Student: The target is a PKD domain-containing protein from Tessaracoccus, and the sequence may be one domain of it: MVSTRWLPAPPEAVQVDPREVALRLLARLDLEAVELGMFPRGDNDVRLSFVGWQNWMWAESPSEKQWGPVTSSDSASGVTVTLRAEVERVEWDMGDGTTVTCGRGTPWSAVRTQGGKNVKSPDCGHMYEEMGTYEVTATSHWAVSWSGAGRSGTLPFTLSRSVDYLVGEYQAVNTNR
The binder is a 63-residue minibinder, which starts as: QKKDTDVELIIYISEDKEIHFVYVDGDMKVYRKEDGKETEIEKEKVEFAFFEILEQAKEALKQ

Predicted structure:
Amino acid sequence: MVSTRWLPAPPEAVQVDPREVALRLLARLDLEAVELGMFPRGDNDVRLSFVGWQNWMWAESPSEKQWGPVTSSDSASGVTVTLRAEVERVEWDMGDGTTVTCGRGTPWSAVRTQGGKNVKSPDCGHMYEEMGTYEVTATSHWAVSWSGAGRSGTLPFTLSRSVDYLVGEYQAVNTNR
Amino acid sequence: QKKDTDVELIIYISEDKEIHFVYVDGDMKVYRKEDGKETEIEKEKVEFAFFEILEQAKEALKQ
């Protein structure tokens, strides 16, 4: 009598890809987009910007989750992955067809502008040529690196936040006094 | 009047909305004009950039 036996397959070794662990770790860090700093504020009719004004843009007092650096580790199925994330740049889509690439930027202040003069930002600015309401989007580009299980790599990662930005025009007239 | 500061500044926000800076008896007043309605605004509520534009306009009109 010929008997055929099915041998159970060897237990398939559970291989945890360290990149997949890094992706799950990145998602769990709950990183956040930056808050937009802008001067003029552009958010209502007493705080709008103007055609020809040198607007200032910056990341508003960013938290660790908004800028990093964040370093974290996680283990899954015997694989430990270490991840570091930090913002490397912020791209500003100004809503008029212009994109401006910046670092953190410099918060506007009267002290930095000779008492509020219309001067360019030292590192992150824009001037509108037409009045309108623009959607301004700040996109933080994160440098994310990971290592684990004798491997390493990077993960492209971005976060965005948008505001509406009001830009008006002005005219001065002599009243003949 | 001894000041050479008779300037009206008009801020165009949209086709039917403007902010006006005018001098009334030597005192600067700020008005919102929207759809034919006029409302006075406390000038302390206007952001600093508006006053810089007003000063630039005064300088330009001295010529």
């Amino acid at each position: 009598m010929v008997s055929t036996r099915w041998l159970p397959a060897p237990p398939e070794a559970v291989q945890v890809d360290p990149r997949e662990v890094a992706l799950r770790l990145l998602a769990r860090l709950d990183l956040e987009a930056v808050e937009l700093g802008m001067f003029p504020r552009g958010d209502n009719d007493v705080r709008l910007s103007f055609v020809g004004w040198q607007n200032w843009m910056w990341a508003e007092s960013p938290s660790e989750k908004q800028w990093g650096p964040v370093t974290s580790s996680d283990s899954a199925s015997g694989v430990t992955v270490t991840l570091r994330a930090e913002v490397e740049r912020v791209e500003w889509d100004m809503g008029d067809g212009t994109t401006v690439t910046c670092g953190r930027g410099t918060p506007w202040s009267a002290v930095r502008t000779q008492g509020g003069k219309n001067v360019k930002s030292p590192d992150c600015g824009h001037m509108y040529e037409e009045m309108g309401t623009y959607e301004v989007t700040a996109t933080s580009h994160w440098a994310v690196s990971w290592s684990g299980a004798g491997r390493s790599g990077t993960l492209p990662f971005t976060l965005s936040r948008s505001v509406d930005y009001l830009v008006g025009e002005y005219q001065a007239v002599n009243t003949n006094r | 009047q001894k000041k050479d500061t008779d300037v009206e500044l008009i801020i165009y926000i949209s086709e039917d909305k403007e902010i006006h800076f005018v001098y009334v008896d030597g005192d600067m007043k700020v008005y919102r004009k929207e759809d034919g309605k006029e409302t006075e605004i406390e000038k302390e509520k206007v952001e600093f950039a508006f006053f810089e534009i007003l000063e630039q306009a005064k300088e330009a009109l001295k010529q």
Where do the two meet, and how firmly is any of this known?

Tutor: Every structure and every verdict here is computed, and nothing has been measured at the bench. In the model, the binder's first strand runs beside the target strand from Gly168 to Asn174, joined by backbone hydrogen bonds. The binder's helix lies over a greasy patch of the target, formed by Phe39, Phe50 and Trp53, and reaches the loop at Gly115 to Asn118. Charge matters too: the target offers Asp45 near the binder's Lys17 and Arg32, and Arg41 near the binder's Glu47.

Student: The first candidate makes two swaps: leucine in place of Glu47 and lysine in place of Phe50. What do the old residues do?

Tutor: Glu47, in the loop before the helix, packs against the target's Phe39, Pro40 and Arg47, forms a salt bridge with Arg41, and shares a backbone pairing with Val46. The binder's Phe50, on the helix, packs against the target's Val46, Leu48 and Phe50. The double swap underperforms in silico, so the start remains the best design so far. The prediction settles on no reliable placement, so new contacts can't be read. A likely reason is that one swap removes a useful charge while the other puts a charge among greasy residues, but the two aren't separated.

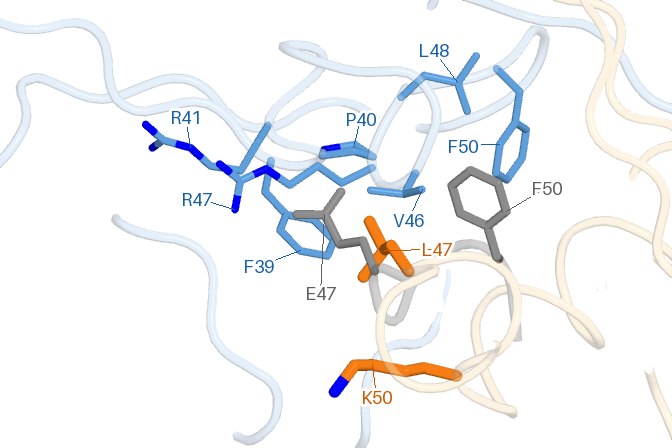
Leucine in place of Glu47 and lysine in place of Phe50, with old side chains gray, new ones orange, and target residues including Phe39, Arg41, Val46 and Phe50 blue. Here and below, any dashes link polar atoms that lie close in one sampled model; the discussion ignores those that don't recur across predictions.

Student: What about lysine in place of Glu47 alone?

Tutor: The same Glu47 contacts are at stake, including the salt bridge with the target's Arg41. This candidate is inferior by the score, and the best design so far is unchanged. Again the model gives no trustworthy pose. The probable trouble is charge: lysine is positive, and so are the target's Arg41 and Arg47.

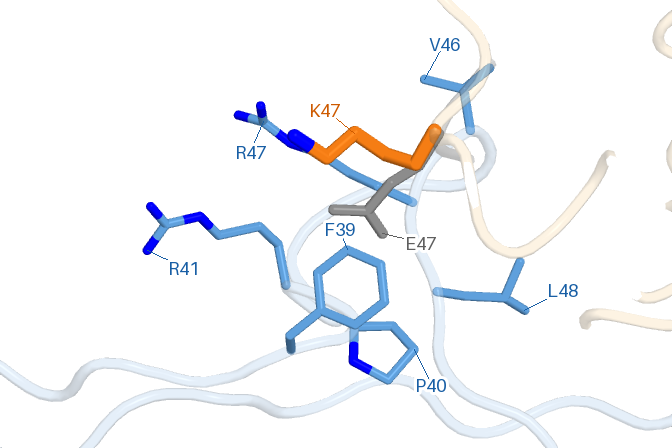
Lysine in place of Glu47, near the target's Phe39, Pro40, Arg41 and Arg47.

Student: Next is lysine in place of Glu8, on the first strand. Does reversing the charge matter there?

Tutor: Glu8 pairs backbone to backbone with the target's Val173 and packs against it. The swap is predicted to be harmless, leaving the design about level, and it isn't carried forward. Lys8 keeps both contacts. Since the listed bond belongs to the backbone, the side chain's charge probably counts for little.

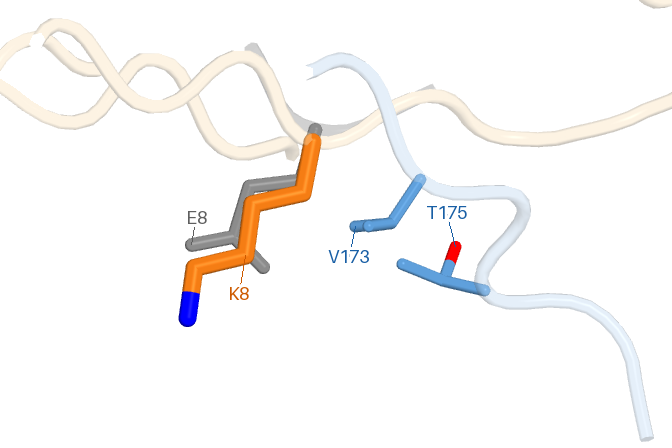
Lysine in place of Glu8, beside the target's Val173 and Thr175.

Student: Then arginine in place of Phe48, at the start of the helix. What does the phenylalanine touch?

Tutor: It packs against the target's Trp108, Gly115 and Gly116. The modelled interface improves with the swap, and Arg48 is carried forward in the best design so far. The arginine still packs against Trp108, and its side chain now hydrogen-bonds to the backbone of Gly115. That polar contact, which phenylalanine's side chain can't make, plausibly accounts for the gain.

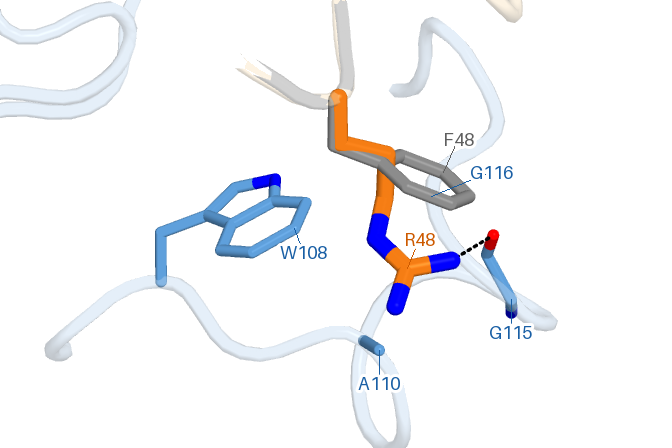
Arginine in place of Phe48, close to the target's Trp108, Ala110, Gly115 and Gly116.

Student: Now a pair: valine in place of Ile13 on the first strand, and phenylalanine in place of Leu61 near the end of the helix.

Tutor: Ile13 packs against the target's Asp45 and Leu48, while Leu61 touches only Asn174. The calculation favors the pair, and both swaps are kept. Val13 holds the same two contacts. Phe61 reaches Ala172, Val173 and Asn174, perhaps because its side chain is larger. That makes it the more visible change, but no candidate tests either swap alone.

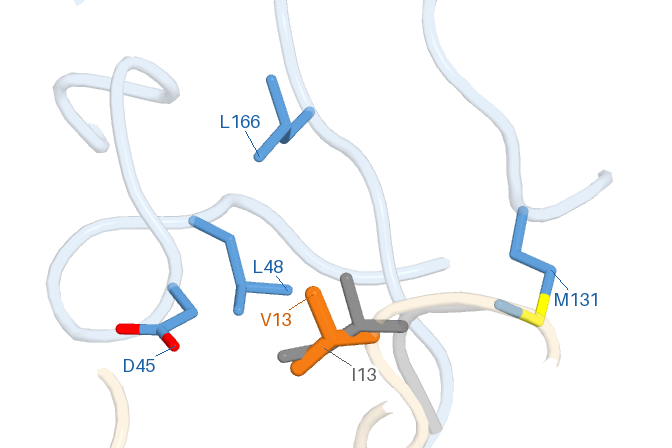
Valine in place of Ile13, facing the target's Asp45, Leu48, Met131 and Leu166.

Student: Lysine in place of Glu8 returns, now with phenylalanine in place of Ala57 on the helix. What is there beforehand?

Tutor: Glu8 has its backbone pairing with the target's Val173 and packs against Thr175. Ala57 only grazes Ala172. The modelled interface deteriorates badly, and neither swap is kept. Lys8 retains the pairing, and Phe57 packs against Tyr170 and Ala172, yet the binder's Asp6 loses its backbone pairing with Thr175 and Leu9 loses Ala172. Lysine at position 8 was harmless in the starting design, so suspicion falls on the bulky Phe57, though this candidate doesn't isolate it.

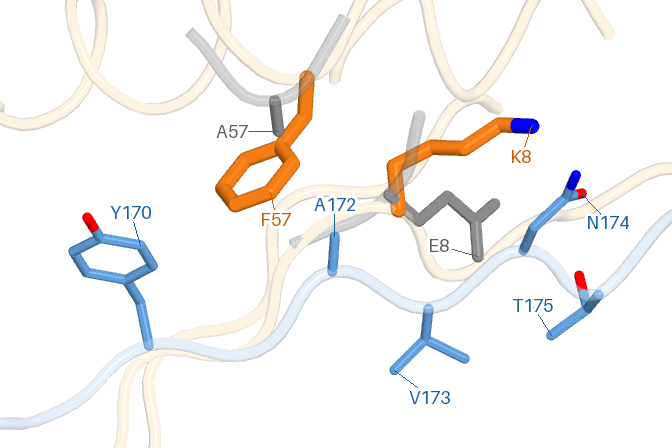
Lysine in place of Glu8 and phenylalanine in place of Ala57, near the target's Tyr170, Ala172, Val173 and Thr175.

Student: Consider tryptophan in place of Asp6, in the loop before the first strand, together with methionine in place of Ile53 on the helix.

Tutor: Asp6 makes backbone hydrogen bonds with the target's Thr175, and Ile53 packs against Phe50, Trp53 and Tyr170. The combination is strongly disfavored by the calculation, so the best design so far stands. The whole binder shifts. Trp6 packs against Asn174 without the Thr175 bonds, and Met53 gains Phe39 and Pro40 but gives up Tyr170. Losing the backbone bonds may weaken that end of the strand, but with two swaps and a moved pose the blame can't be assigned.

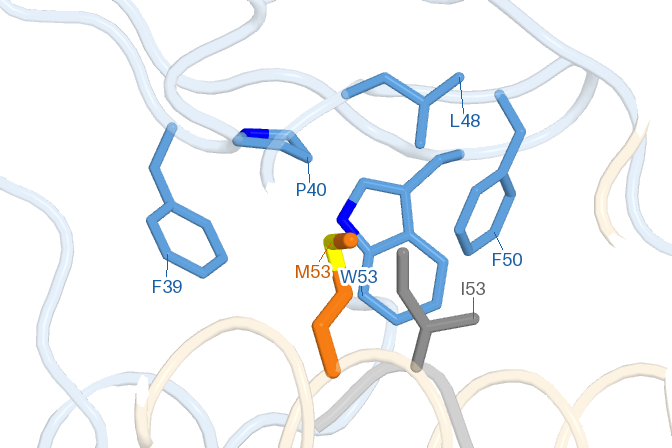
Methionine in place of Ile53, with the old binder laid onto the new pose, near the target's Phe39, Pro40, Phe50 and Trp53.

Student: Tyrosine in place of Lys17, on the second strand, comes with arginine in place of Lys45, in the loop before the helix. What do the lysines contribute?

Tutor: Lys17 packs against the target's Asp45 and forms a salt bridge with it; Lys45 hardly meets Val46. By the score the candidate is inferior, and both lysines stay. Tyr17 still packs against Asp45 and hydrogen-bonds to it, Arg45 is as marginal as Lys45 was, and the binder's Val13 loses Asp45. The likeliest cost is the lost positive charge opposite Asp45, though the swaps come together.

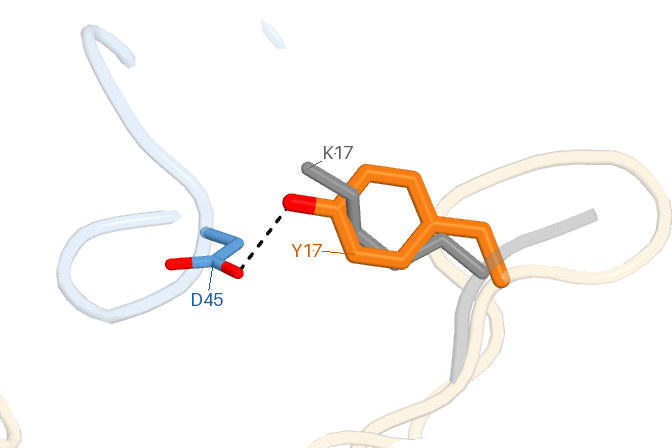
Tyrosine in place of Lys17, opposite the target's Asp45.

Student: Histidine in place of Phe50 keeps a ring at that helix position. What is the ring up against?

Tutor: Phe50 packs against the target's Val46, Arg47, Leu48 and Phe50. The swap is predicted to be harmful, and Phe50 stays. His50 touches the same four residues, so the contact list alone doesn't explain the drop. Histidine is more polar than phenylalanine, which probably suits this largely greasy pocket less well.

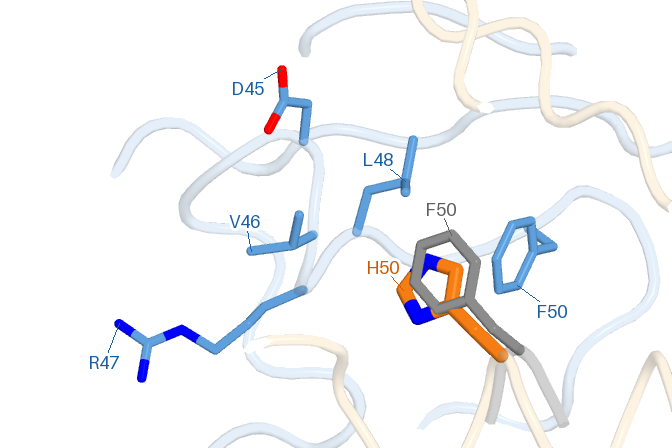
Histidine in place of Phe50, among the target's Val46, Arg47, Leu48 and Phe50.

Student: Glutamine in place of Glu47 keeps much of the shape but drops the charge. It arrives with methionine in place of Ile19, on the second strand.

Tutor: Glu47 now packs against the target's Phe39, Pro40 and Arg47, its side chain hydrogen-bonds to the backbone of Arg41, and it keeps the backbone pairing with Val46. Ile19 merely brushes Asp45. The pair underperforms in silico and is dropped. Gln47 keeps the pairing but loses Phe39, and its side chain bonds to the backbone of Leu48 instead of Arg41. Met19 remains marginal. Losing the negative charge near two arginines fits the result, without proving which swap does the damage.

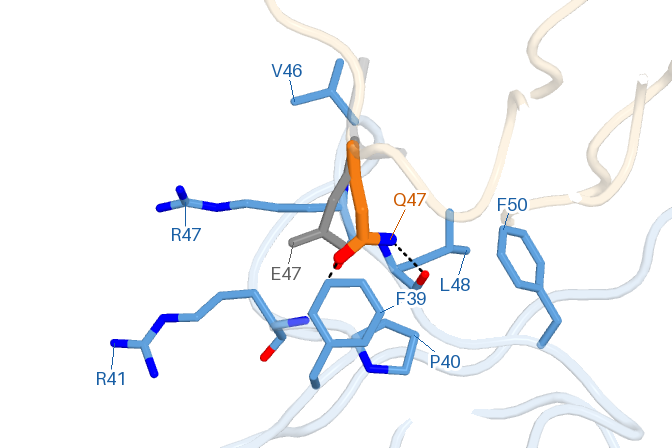
Glutamine in place of Glu47, by the target's Phe39, Arg41, Arg47 and Leu48.

Student: Glutamate in place of Phe50, then, with arginine in place of Lys45?

Tutor: Phe50 has its four packing contacts, with the target's Val46, Arg47, Leu48 and Phe50, and Lys45 barely reaches Val46. This candidate is far inferior by the score, and nothing carries over. Glu50 keeps only the target's Phe50, while Arg45 adds little more than a brush with Arg47. A charged side chain is a poor match for greasy neighbors, which is the probable reason, although Arg45 is present too.

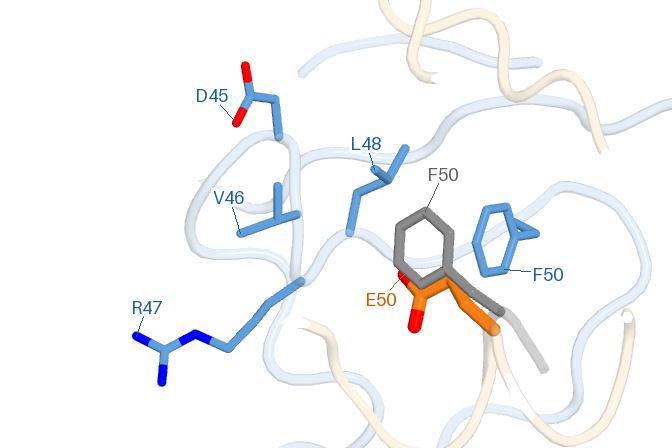
Glutamate in place of Phe50, near the target's Asp45, Val46, Leu48 and Phe50.

Student: What of serine in place of Leu9 on the first strand, with leucine in place of Ile41 in a loop?

Tutor: Leu9 packs against the target's Tyr170 and Ala172, and Ile41 against Val46. The modelled interface deteriorates sharply, so both old residues remain. The pose moves: Ser9 keeps Tyr170 but loses Ala172, Leu41 still meets Val46, and Asp6 loses its backbone pairing with Thr175. Serine is smaller and more polar than leucine, a plausible cause, but the two swaps aren't separated.

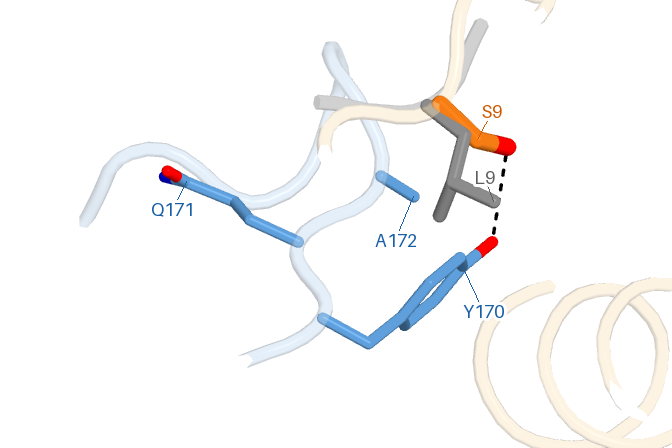
Serine in place of Leu9, beside the target's Tyr170, Gln171 and Ala172.

Student: Methionine in place of Val46, in the loop before the helix, is paired with serine in place of Glu52 on the helix. What are they replacing?

Tutor: The binder's Val46 packs against the target's Val46, and Glu52 against Trp53 and Lys117. The candidate outperforms its parent in silico, so Met46 and Ser52 join the best design so far. Met46 keeps its contact. Ser52 stays on Trp53, and its side chain gains a hydrogen bond to the backbone of Gly116, even as the binder's Phe50 loses Arg47 and Leu48. The new bond may help, but the credit can't be divided between the swaps.

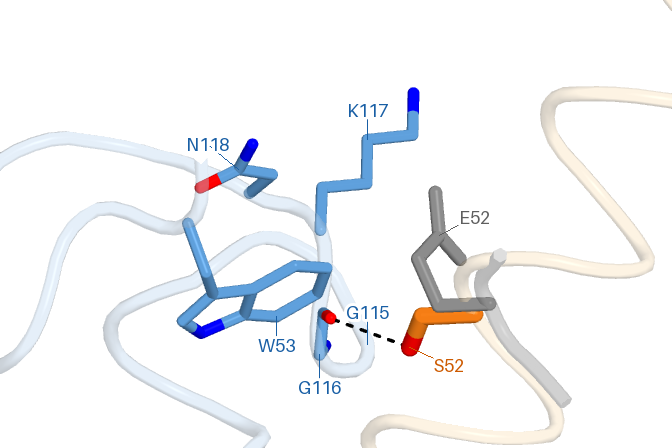
Serine in place of Glu52, near the target's Trp53, Gly115, Gly116 and Lys117.

Student: Position 47 again: proline in place of Glu47, on its own.

Tutor: Glu47 still has its packing on the target's Phe39, Pro40 and Arg47, its side-chain bond to the backbone of Arg41, and its backbone pairing with Val46. The swap is predicted to be very harmful, and Glu47 stays. Pro47 packs only against Val46, and both hydrogen bonds vanish. Proline has no charge or polar side chain to replace what glutamate offers, which likely explains much of the loss.

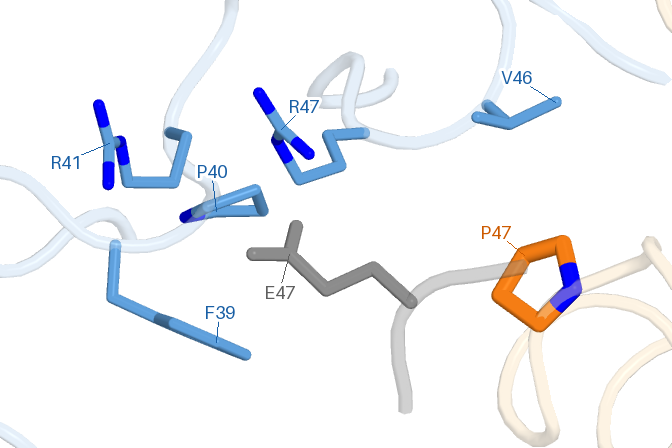
Proline in place of Glu47, close to the target's Phe39, Pro40, Arg41 and Val46.

Student: Back on the first strand, try methionine in place of Val7 and arginine in place of Tyr12.

Tutor: Val7 packs against the target's Ala172. Tyr12 packs against Met131 and Glu169, pairs by backbone with Glu169, and hydrogen-bonds to Gln171. The calculation heavily disfavors the pair, and neither swap is adopted. Met7 loses Ala172 and only skims Val173 and Thr175; Arg12 keeps Met131 and the backbone pairing but loses Gln171. Asp6 also drops its pairing with Thr175. Poorer contact along the strand fits the fall, but the culprit isn't isolated.

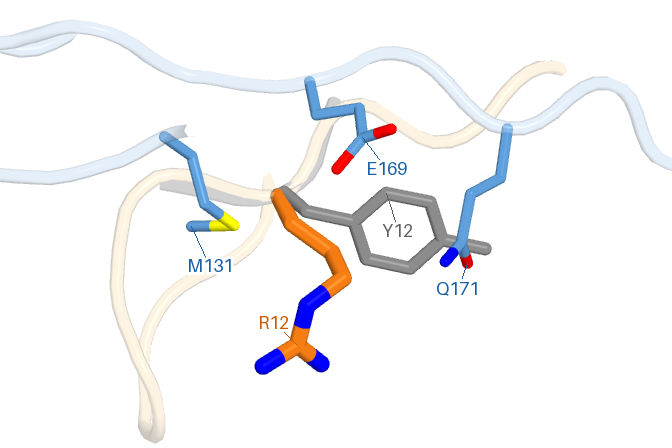
Arginine in place of Tyr12, by the target's Met131, Glu169 and Gln171.

Student: Does arginine in place of Tyr12 behave differently when it comes with threonine in place of Ala49, on the helix?

Tutor: Tyr12 has the contacts just described, and Ala49 packs against the target's Phe39 and Trp53. This time the result is about level, so the best design so far isn't replaced. Arg12 again loses Gln171 but now forms a salt bridge with Glu169, and Thr49 adds Pro40 to its packing. The opposite charges may offset the lost bond. Arginine at position 12 therefore seems tolerable, which casts more doubt on Met7 in the previous candidate.

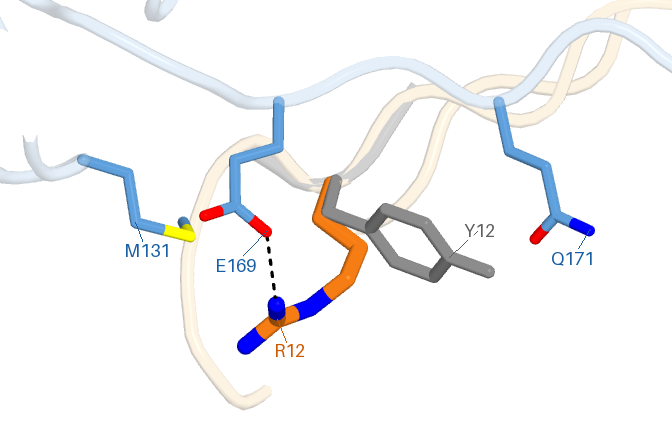
Arginine in place of Tyr12, next to the target's Met131, Glu169 and Gln171.

Student: Which design finishes on top, and what does it teach about this target?

Tutor: The overall best carries Val13, Met46, Arg48, Ser52 and Phe61, and it is far superior to the start by the score: QKKDTDVELIIYVSEDKEIHFVYVDGDMKVYRKEDGKETEIEKEKMERAFFSILEQAKEAFKQ

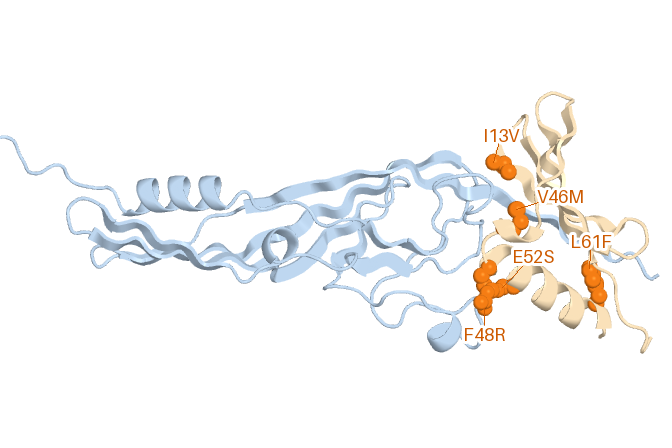
The whole final complex, with the target pale blue, the binder pale orange, and the side chains that differ from the start as orange spheres.

Tutor: The predictions favor a binder whose first strand, from Asp6 to Tyr12, keeps its backbone pairing with the target's strand. Leu9 and Val7 look best left greasy there, while positions 8 and 12 tolerate a change of charge. Lys17 seems to belong opposite the target's Asp45. Position 47 wants glutamate: leucine, lysine, glutamine and proline all lose ground, two of them in company. Position 50 wants a greasy aromatic ring, since lysine, histidine and glutamate all fare worse. Arginine at 48 is the clearest single gain, while serine at 52 and phenylalanine at 61 are promising but untested alone. What to avoid is charge in the greasy pocket, lost negative charge near Arg41, and, more tentatively, bulk at position 57.